# Designing a minibinder for a Polyangiaceae OmpA-domain protein

The target is an OmpA-domain outer membrane protein from Polyangiaceae.

Target sequence: MAVQPAAPAEAVIEGDRIKIARPIFYDLDKDEIRPESFSVLDAVANILRTHPEITALTVEGHTDNQGSVEHNIKLSERRANAVVRYLVQRGVATPMTAPGYGAGAPLCFTNDEGCRAMNRRVEFRIKSK

Starting binder: MSLKEAIEEFEKLSPEKQKKIAKWVYLELFGGAENAEEGAEIFRSMSHEERAVAHRLMKAIYKALQ

Computed backbone of the complex, before any changes:
């Protein structure tokens, strides 16, 4: 049995990160989080509230490879900041940073929408005592 | 962070870390689709500290090139 209860988890601690079950969705070229992502983010918030040994969270923003370097860096940073703002609203006091890495660290390399959707993501990296 | 400050932070790291970060920064700023797998591999190999230094350096260089 994992450390978590038996119920399906939308977010789990995995080493130095919080792994989410589904991506965070945004509208095209926007930084407003779509409502279908709230339950995953609430799960992340719950982990952060219930694990005081976590002393810092880095929300790493990423884009697909469409658009300019500057646009992608700025968009990924804005999207990561939107996640931070949401977590603050949900009562997270953990110190957080929100770097935007643009398209520099893709997970998927094919030229199709499924692949691009995988790359348009945020990742949660933690520092623990 | 100014470019000078970002370079000073970068220069405090070991030569091995400097080479890794410099390559990732180069690929991010100038690489094309054919370098995507290499860039991703380098990024995955970077620690949290290395990623933070790389990010600040990349942003400072991009700003200086405007």
């Amino acid at each position: 049995m994992a450390v978590q209860p038996a119920a399906p988890a939308e977010a789990v601690i995995e080493g130095d990160r919080i792994k989410i079950a589904r991506p965070i969705f945004y509208d095209l070229d926007k930084d407003e989080i779509r409502p279908e992502s709230f339950s995953v983010l609430d799960a992340v918030a719950n982990i952060l509230r219930t694990h005081p040994e976590i002393t810092a969270l880095t929300v790493e923003g990423h884009t697909d490879n469409q658009g300019s370097v500057e646009h992608n860096i700025k968009l990924s940073e804005r999207r990561a900041n939107a996640v931070v703002r949401y977590l603050v609203q949900r009562g997270v006091a953990t110190p957080m940073t929100a770097p935007g890495y643009g398209a520099g660290a893709p997970l998927c390399f094919t030229n199709d929408e499924g692949c691009r959707a995988m790359n348009r993501r945020v990742e949660f990296r933690i520092k623990s005592k | 962070m100014s470019l000078k400050e970002a370079i000073e932070e970068f220069e405090k790291l070991s030569p091995e870390k400097q080479k890794k970060i410099a390559k990732w920064v180069y690929l991010e700023l100038f690489g094309g689709a054919e370098n995507a797998e290499e860039g991703a591999e380098i990024f995955r190999s970077m620690s949290h500290e290395e990623r933070a230094v790389a990010h600040r350096l990349m942003k400072a260089i991009y700003k200086a090139l405007q």

All structures and binding outcomes described here are computed predictions, not measurements.

## The binder's helices

What do L29M, A36P and F43Y do for the starting binder, which has no reliable placement on the target?

Result: They are predicted to diminish binding, so the start remains the running best. This design also lacks a clear placement, leaving no contacts to explain the difference.

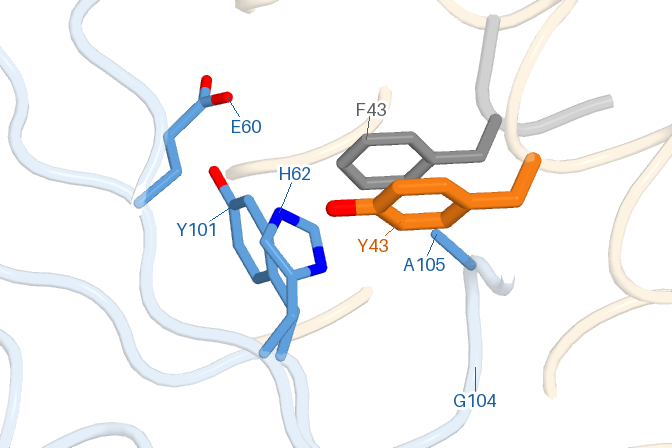
F43Y, with the old side chain gray, the new one orange, and target Glu60, His62, Tyr101, Gly104 and Ala105 blue. In every panel, a dashed line is a polar contact in that particular model; the discussion ignores those that don't recur across predictions.

How does the start respond to E28M in helix 2 and L65Q in helix 4?

Result: The modelled interaction gets far stronger, and this design becomes the running best. The binder now docks, with Met28 against target Ile73 and Tyr101. Gln65 makes no lasting contact, so trading a charge for a nonpolar side chain at 28 is the likelier cause, though neither substitution is tested alone.

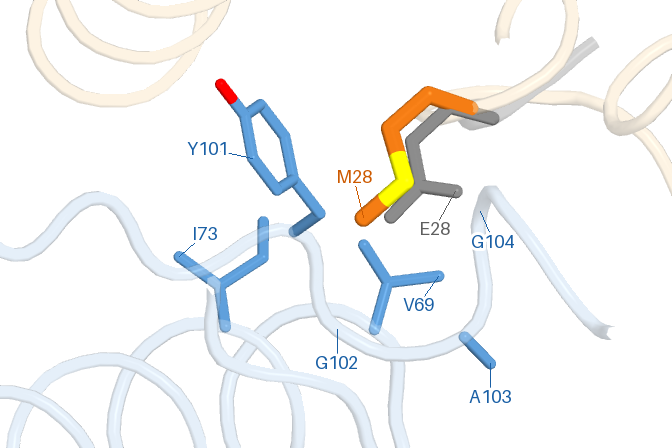
E28M with target Val69, Ile73, Tyr101 and Gly104.

## Around target Tyr101 and Glu60

Binder Phe43 rests on target His62, Tyr101 and Ala105, Ser47 grazes target Arg125, and Tyr62 hydrogen-bonds to target Glu70. What follows from F43W, S47I and Y62H?

Result: This is expected to be a far weaker binder, with no dependable docking. Tryptophan may be too bulky for the phenylalanine site.

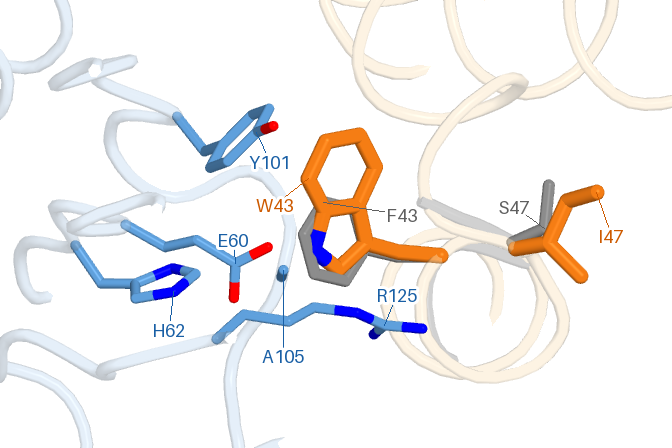
F43W and S47I overlaid on the earlier pose, with target His62, Tyr101, Ala105 and Arg125.

Binder Arg51 forms a salt bridge with target Glu60, close to the target's positive Arg17 and Arg125. Binder His55 lies on target Pro99 and Tyr101 and hydrogen-bonds to the Gly100 backbone. What about R51P with H55Y?

Result: The pair greatly underperforms in silico. Tyr55 gains a hydrogen bond to target Glu77, but Pro51 gives up the salt bridge and probably distorts helix 4.

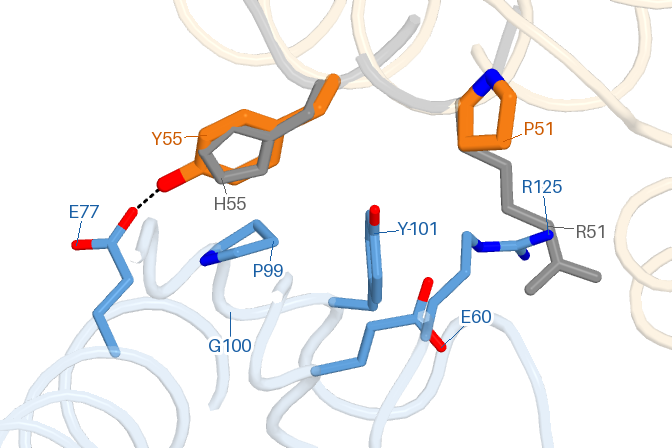
H55Y and R51P with target Glu60, Glu77, Pro99, Tyr101 and Arg125.

Binder Met28 meets target Ile73 and Tyr101, Met46 brushes target Arg125, and Lys59 pairs with target Glu77. How do M28N, M46D and K59P fare?

Result: Predicted binding diminishes sharply, and the placement becomes uncertain. Plausible causes include a polar residue on a nonpolar patch and a helix-breaking proline replacing a salt bridge.

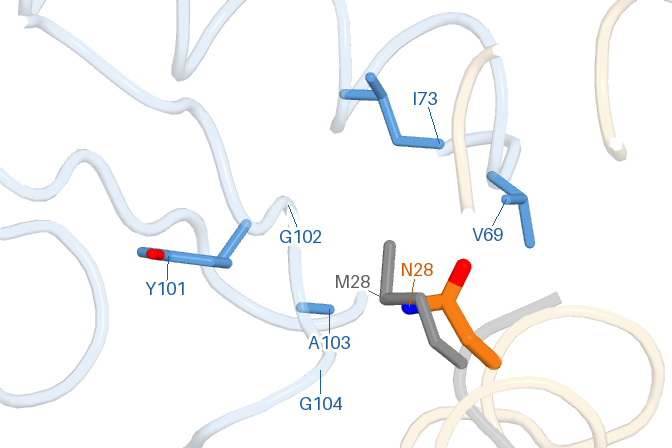
M28N overlaid on the earlier pose, with target Val69, Ile73, Tyr101 and Gly104.

Binder Trp24 covers target Tyr101 and Gly104, hydrogen-bonding to the latter's backbone. What if W24N accompanies M28L beside target Ile73 and R51V at the bridge to target Glu60?

Result: The modelled interaction gets much weaker, with no settled binding mode. Removing both a large ring and a salt bridge could explain this, so little is learned about Leu28.

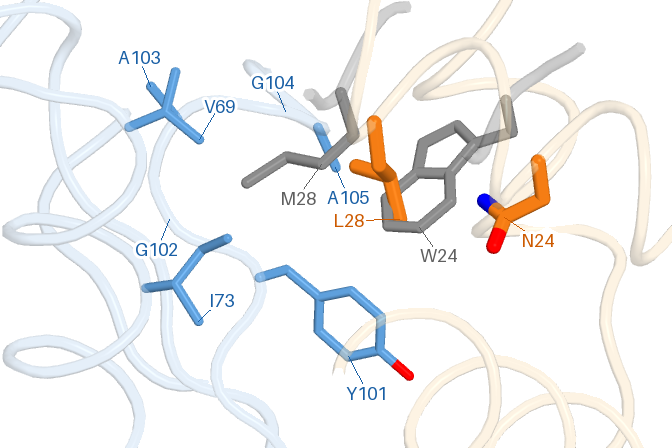
M28L and W24N with target Ile73, Tyr101, Gly104 and Ala105.

What happens with M28F, against target Ile73 and Tyr101, and Y62K, at the hydrogen bond to target Glu70?

Result: A much weaker binder is expected, and it docks differently. Phe28 lies on target Gly104, Pro106 and Phe109, while Lys62 finds no stable partner. The rigid ring may not fit where flexible methionine does.

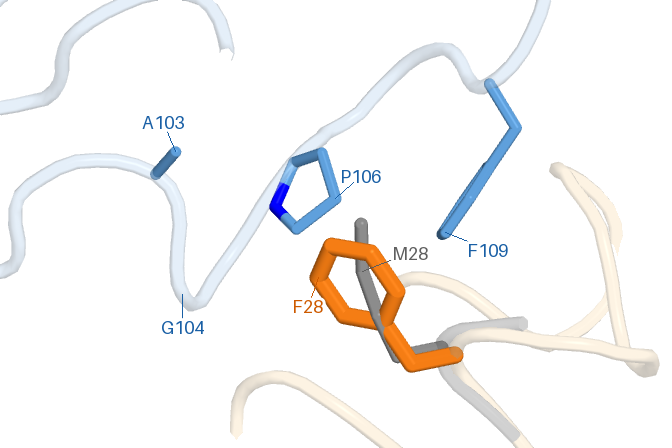
M28F in an overlay of the two binders, with target Ala103, Gly104, Pro106 and Phe109.

F43Y adds a hydroxyl to the ring facing target His62, and R51Q neutralizes the partner of target Glu60. What is their joint effect?

Result: They are predicted to diminish binding greatly. No trustworthy pose emerges, perhaps because the salt bridge is gone or the hydroxyl is costly to bury.

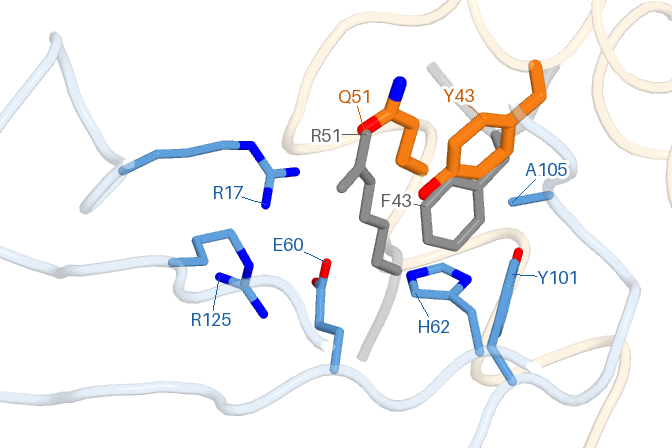
F43Y and R51Q with target Arg17, Glu60, His62, Tyr101 and Arg125.

## The target loop from Pro99 to Phe109

Binder Ala36 and Glu37 both lean on target Phe109. What comes of A36I and E37N?

Result: The design underperforms heavily in silico and cannot be placed reliably. Both new residues favor helices less than the old ones, which may unsettle helix 3.

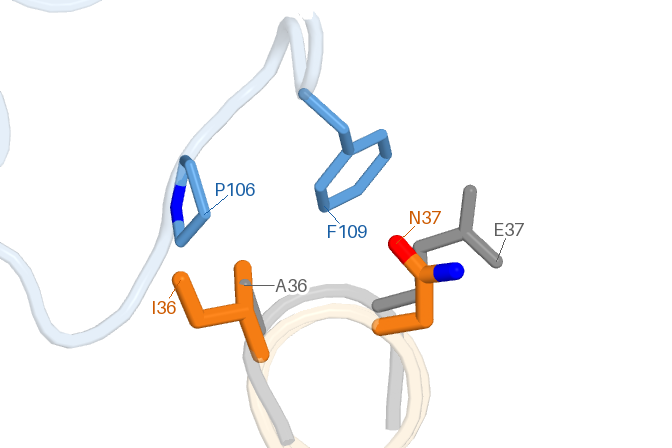
A36I and E37N with target Pro106 and Phe109.

Binder Lys17 has no regular target partner, Ala40 sits on target Pro106 and Phe109, and His55 bonds to target Gly100. How do K17Q, A40G and H55L compare?

Result: The modelled interaction weakens considerably. Leu55 keeps the packing on target Pro99 and Tyr101 but loses the hydrogen bond, and Gly40 only skims the loop. Glycine's missing methyl group and added flexibility may outweigh a new bond from binder Arg44 to the backbone of target Pro106.

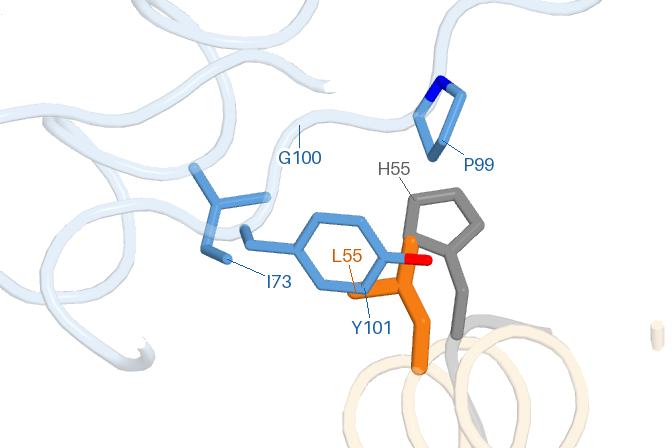
H55L with target Ile73, Pro99, Gly100 and Tyr101.

Suppose H55L instead comes with A36Q, at the contact with target Phe109, and Y62L, at the bond to target Glu70. What then?

Result: The trio is predicted to boost binding and is carried into the running best. Leu55 spans target Pro99, Gly100 and Tyr101, while Gln36 makes only glancing contacts. Leu62 rests on target Glu70, which now hydrogen-bonds to binder Gln66. Binder Met28 shifts from target Tyr101 to Gly104, and binder Arg51 settles against that tyrosine. Leucine is evidently acceptable at 55, casting suspicion on A40G in the previous design.

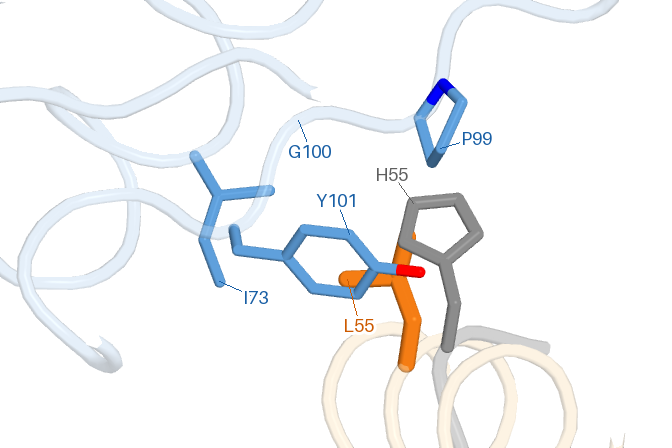
H55L beside target Ile73, Pro99, Gly100 and Tyr101.

Binder Gln36 and Arg44 lightly touch target Pro106, and Glu37 still meets target Phe109. Where do Q36V, E37P and R44Q lead?

Result: This is expected to be a much weaker binder. Gln44 has no consistent contact, yet Val36 and Pro37 both lie against target Phe109, so the contacts do not readily explain so large a drop.

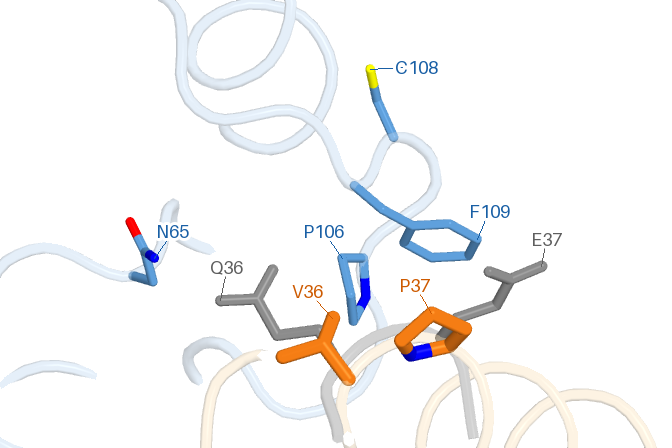
Q36V and E37P with target Asn65, Pro106, Cys108 and Phe109.

## Target Ile73 and the strands

Binder Met58 just reaches target Val69 and Ile73. What does M58Q do together with E37Q, at the contact with target Phe109?

Result: The design underperforms by a wide margin in silico, although Gln37 keeps its contact and Gln58 presses on target Ile73. A polar amide may suit that nonpolar surface poorly, or the charge at 37 may matter.

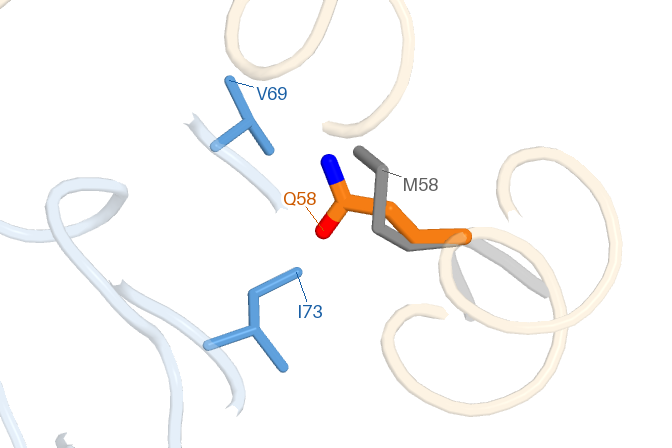
M58Q with target Val69 and Ile73.

M28S shortens the side chain on target Ile73 and Gly104, while F43I removes the ring on target His62, Tyr101 and Ala105. How does the interface respond?

Result: The modelled interaction gets far weaker. Ser28 scarcely reaches the target and Ile43 loses target His62, so reduced packing is a likely cause.

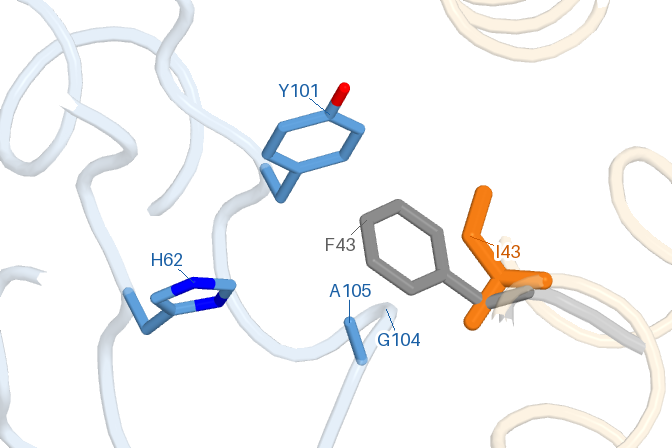
F43I with target His62, Tyr101, Gly104 and Ala105.

Binder His48 lies against target Thr58. What if H48L joins E37V, beside target Phe109, and F43Q, beside target His62?

Result: Binding is predicted to diminish steeply, and the docking is no longer clear. Loss of the aromatic ring is one suspect among the three.

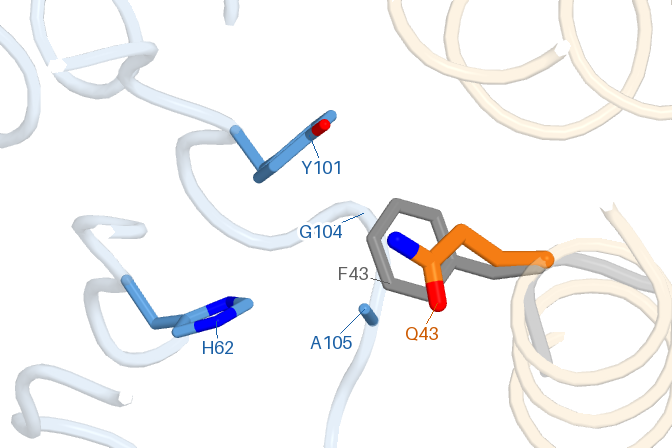
F43Q with target His62, Tyr101, Gly104 and Ala105.

M28A trims the side chain on target Ile73 and Gly104, and L55F enlarges the one on target Pro99 through Tyr101. What should we expect?

Result: Predicted binding is about unchanged, and the running best stays. Ala28 makes little contact, but Phe55 extends to target Glu77 and binder Met58 closes onto target Ile73. These gains may offset the smaller side chain.

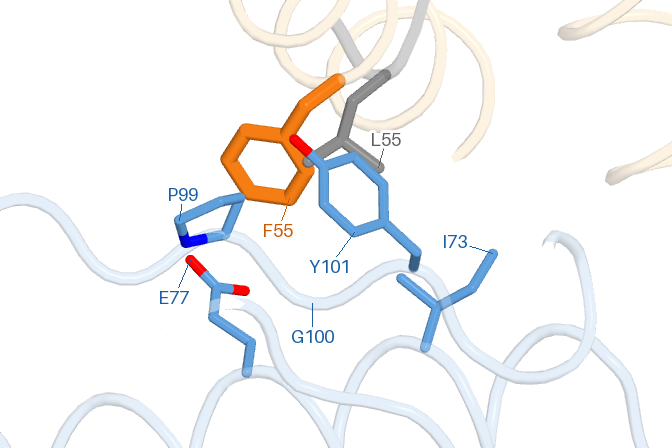
L55F with target Ile73, Glu77, Pro99, Gly100 and Tyr101.

What about H48E, at the contact with target Thr58, and M58L, at the edge of target Val69 and Ile73?

Result: The design outperforms the running best in silico and replaces it. Glu48 forms a salt bridge with target Arg125, despite the like charge of target Glu60 nearby. Leu58 and Leu55 take over target Ile73 from Met28, and binder Gln36 hydrogen-bonds to target Asn65. Charge pairing and nonpolar packing may both contribute.

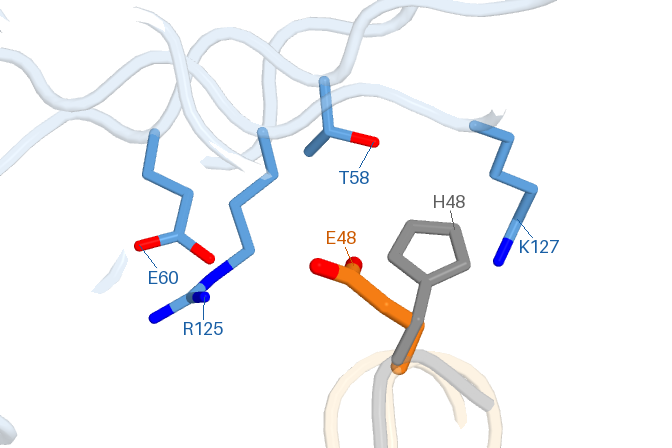
H48E with target Thr58, Glu60, Arg125 and Lys127.

## The whole interface

The overall best design carries E28M, A36Q, H48E, H55L, M58L, Y62L and L65Q, and is expected to be a far stronger binder than the start.

Final binder: MSLKEAIEEFEKLSPEKQKKIAKWVYLMLFGGAENQEEGAEIFRSMSEEERAVALRLLKAILKAQQ

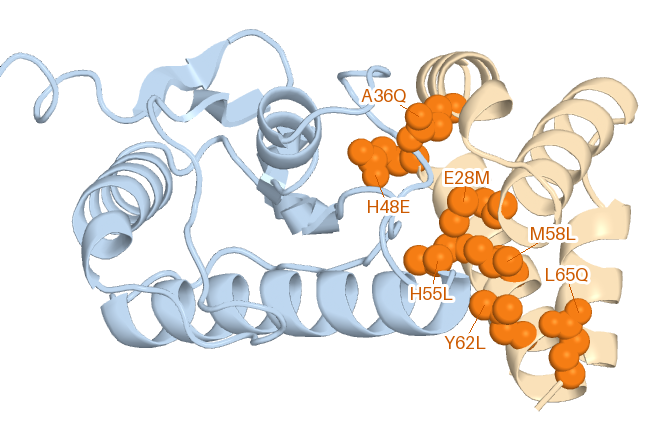
The final complex, with the target pale blue, the binder pale orange and side chains that differ from the start as orange spheres.

The predictions favor a nonpolar center around target Tyr101: tryptophan at binder position 24, phenylalanine at 43 and leucine at 55. Methionine suits 28, although alanine is tolerated alongside Phe55. Leucines at 58 and 62 meet target Ile73 and Glu70, while binder Glu37 and Ala40 cover target Phe109.

Around this center they favor matched polar partners: binder Glu48, Arg51, Lys59 and Gln36 opposite target Arg125, Glu60, Glu77 and Asn65, respectively.

They disfavor designs that replace binder Trp24, Glu37, Phe43 or Arg51, put polar residues at 28 or 58, or introduce proline or glycine into the interface helices. Because every substitution comes with others, the firmest of these warnings are those that recur across several designs.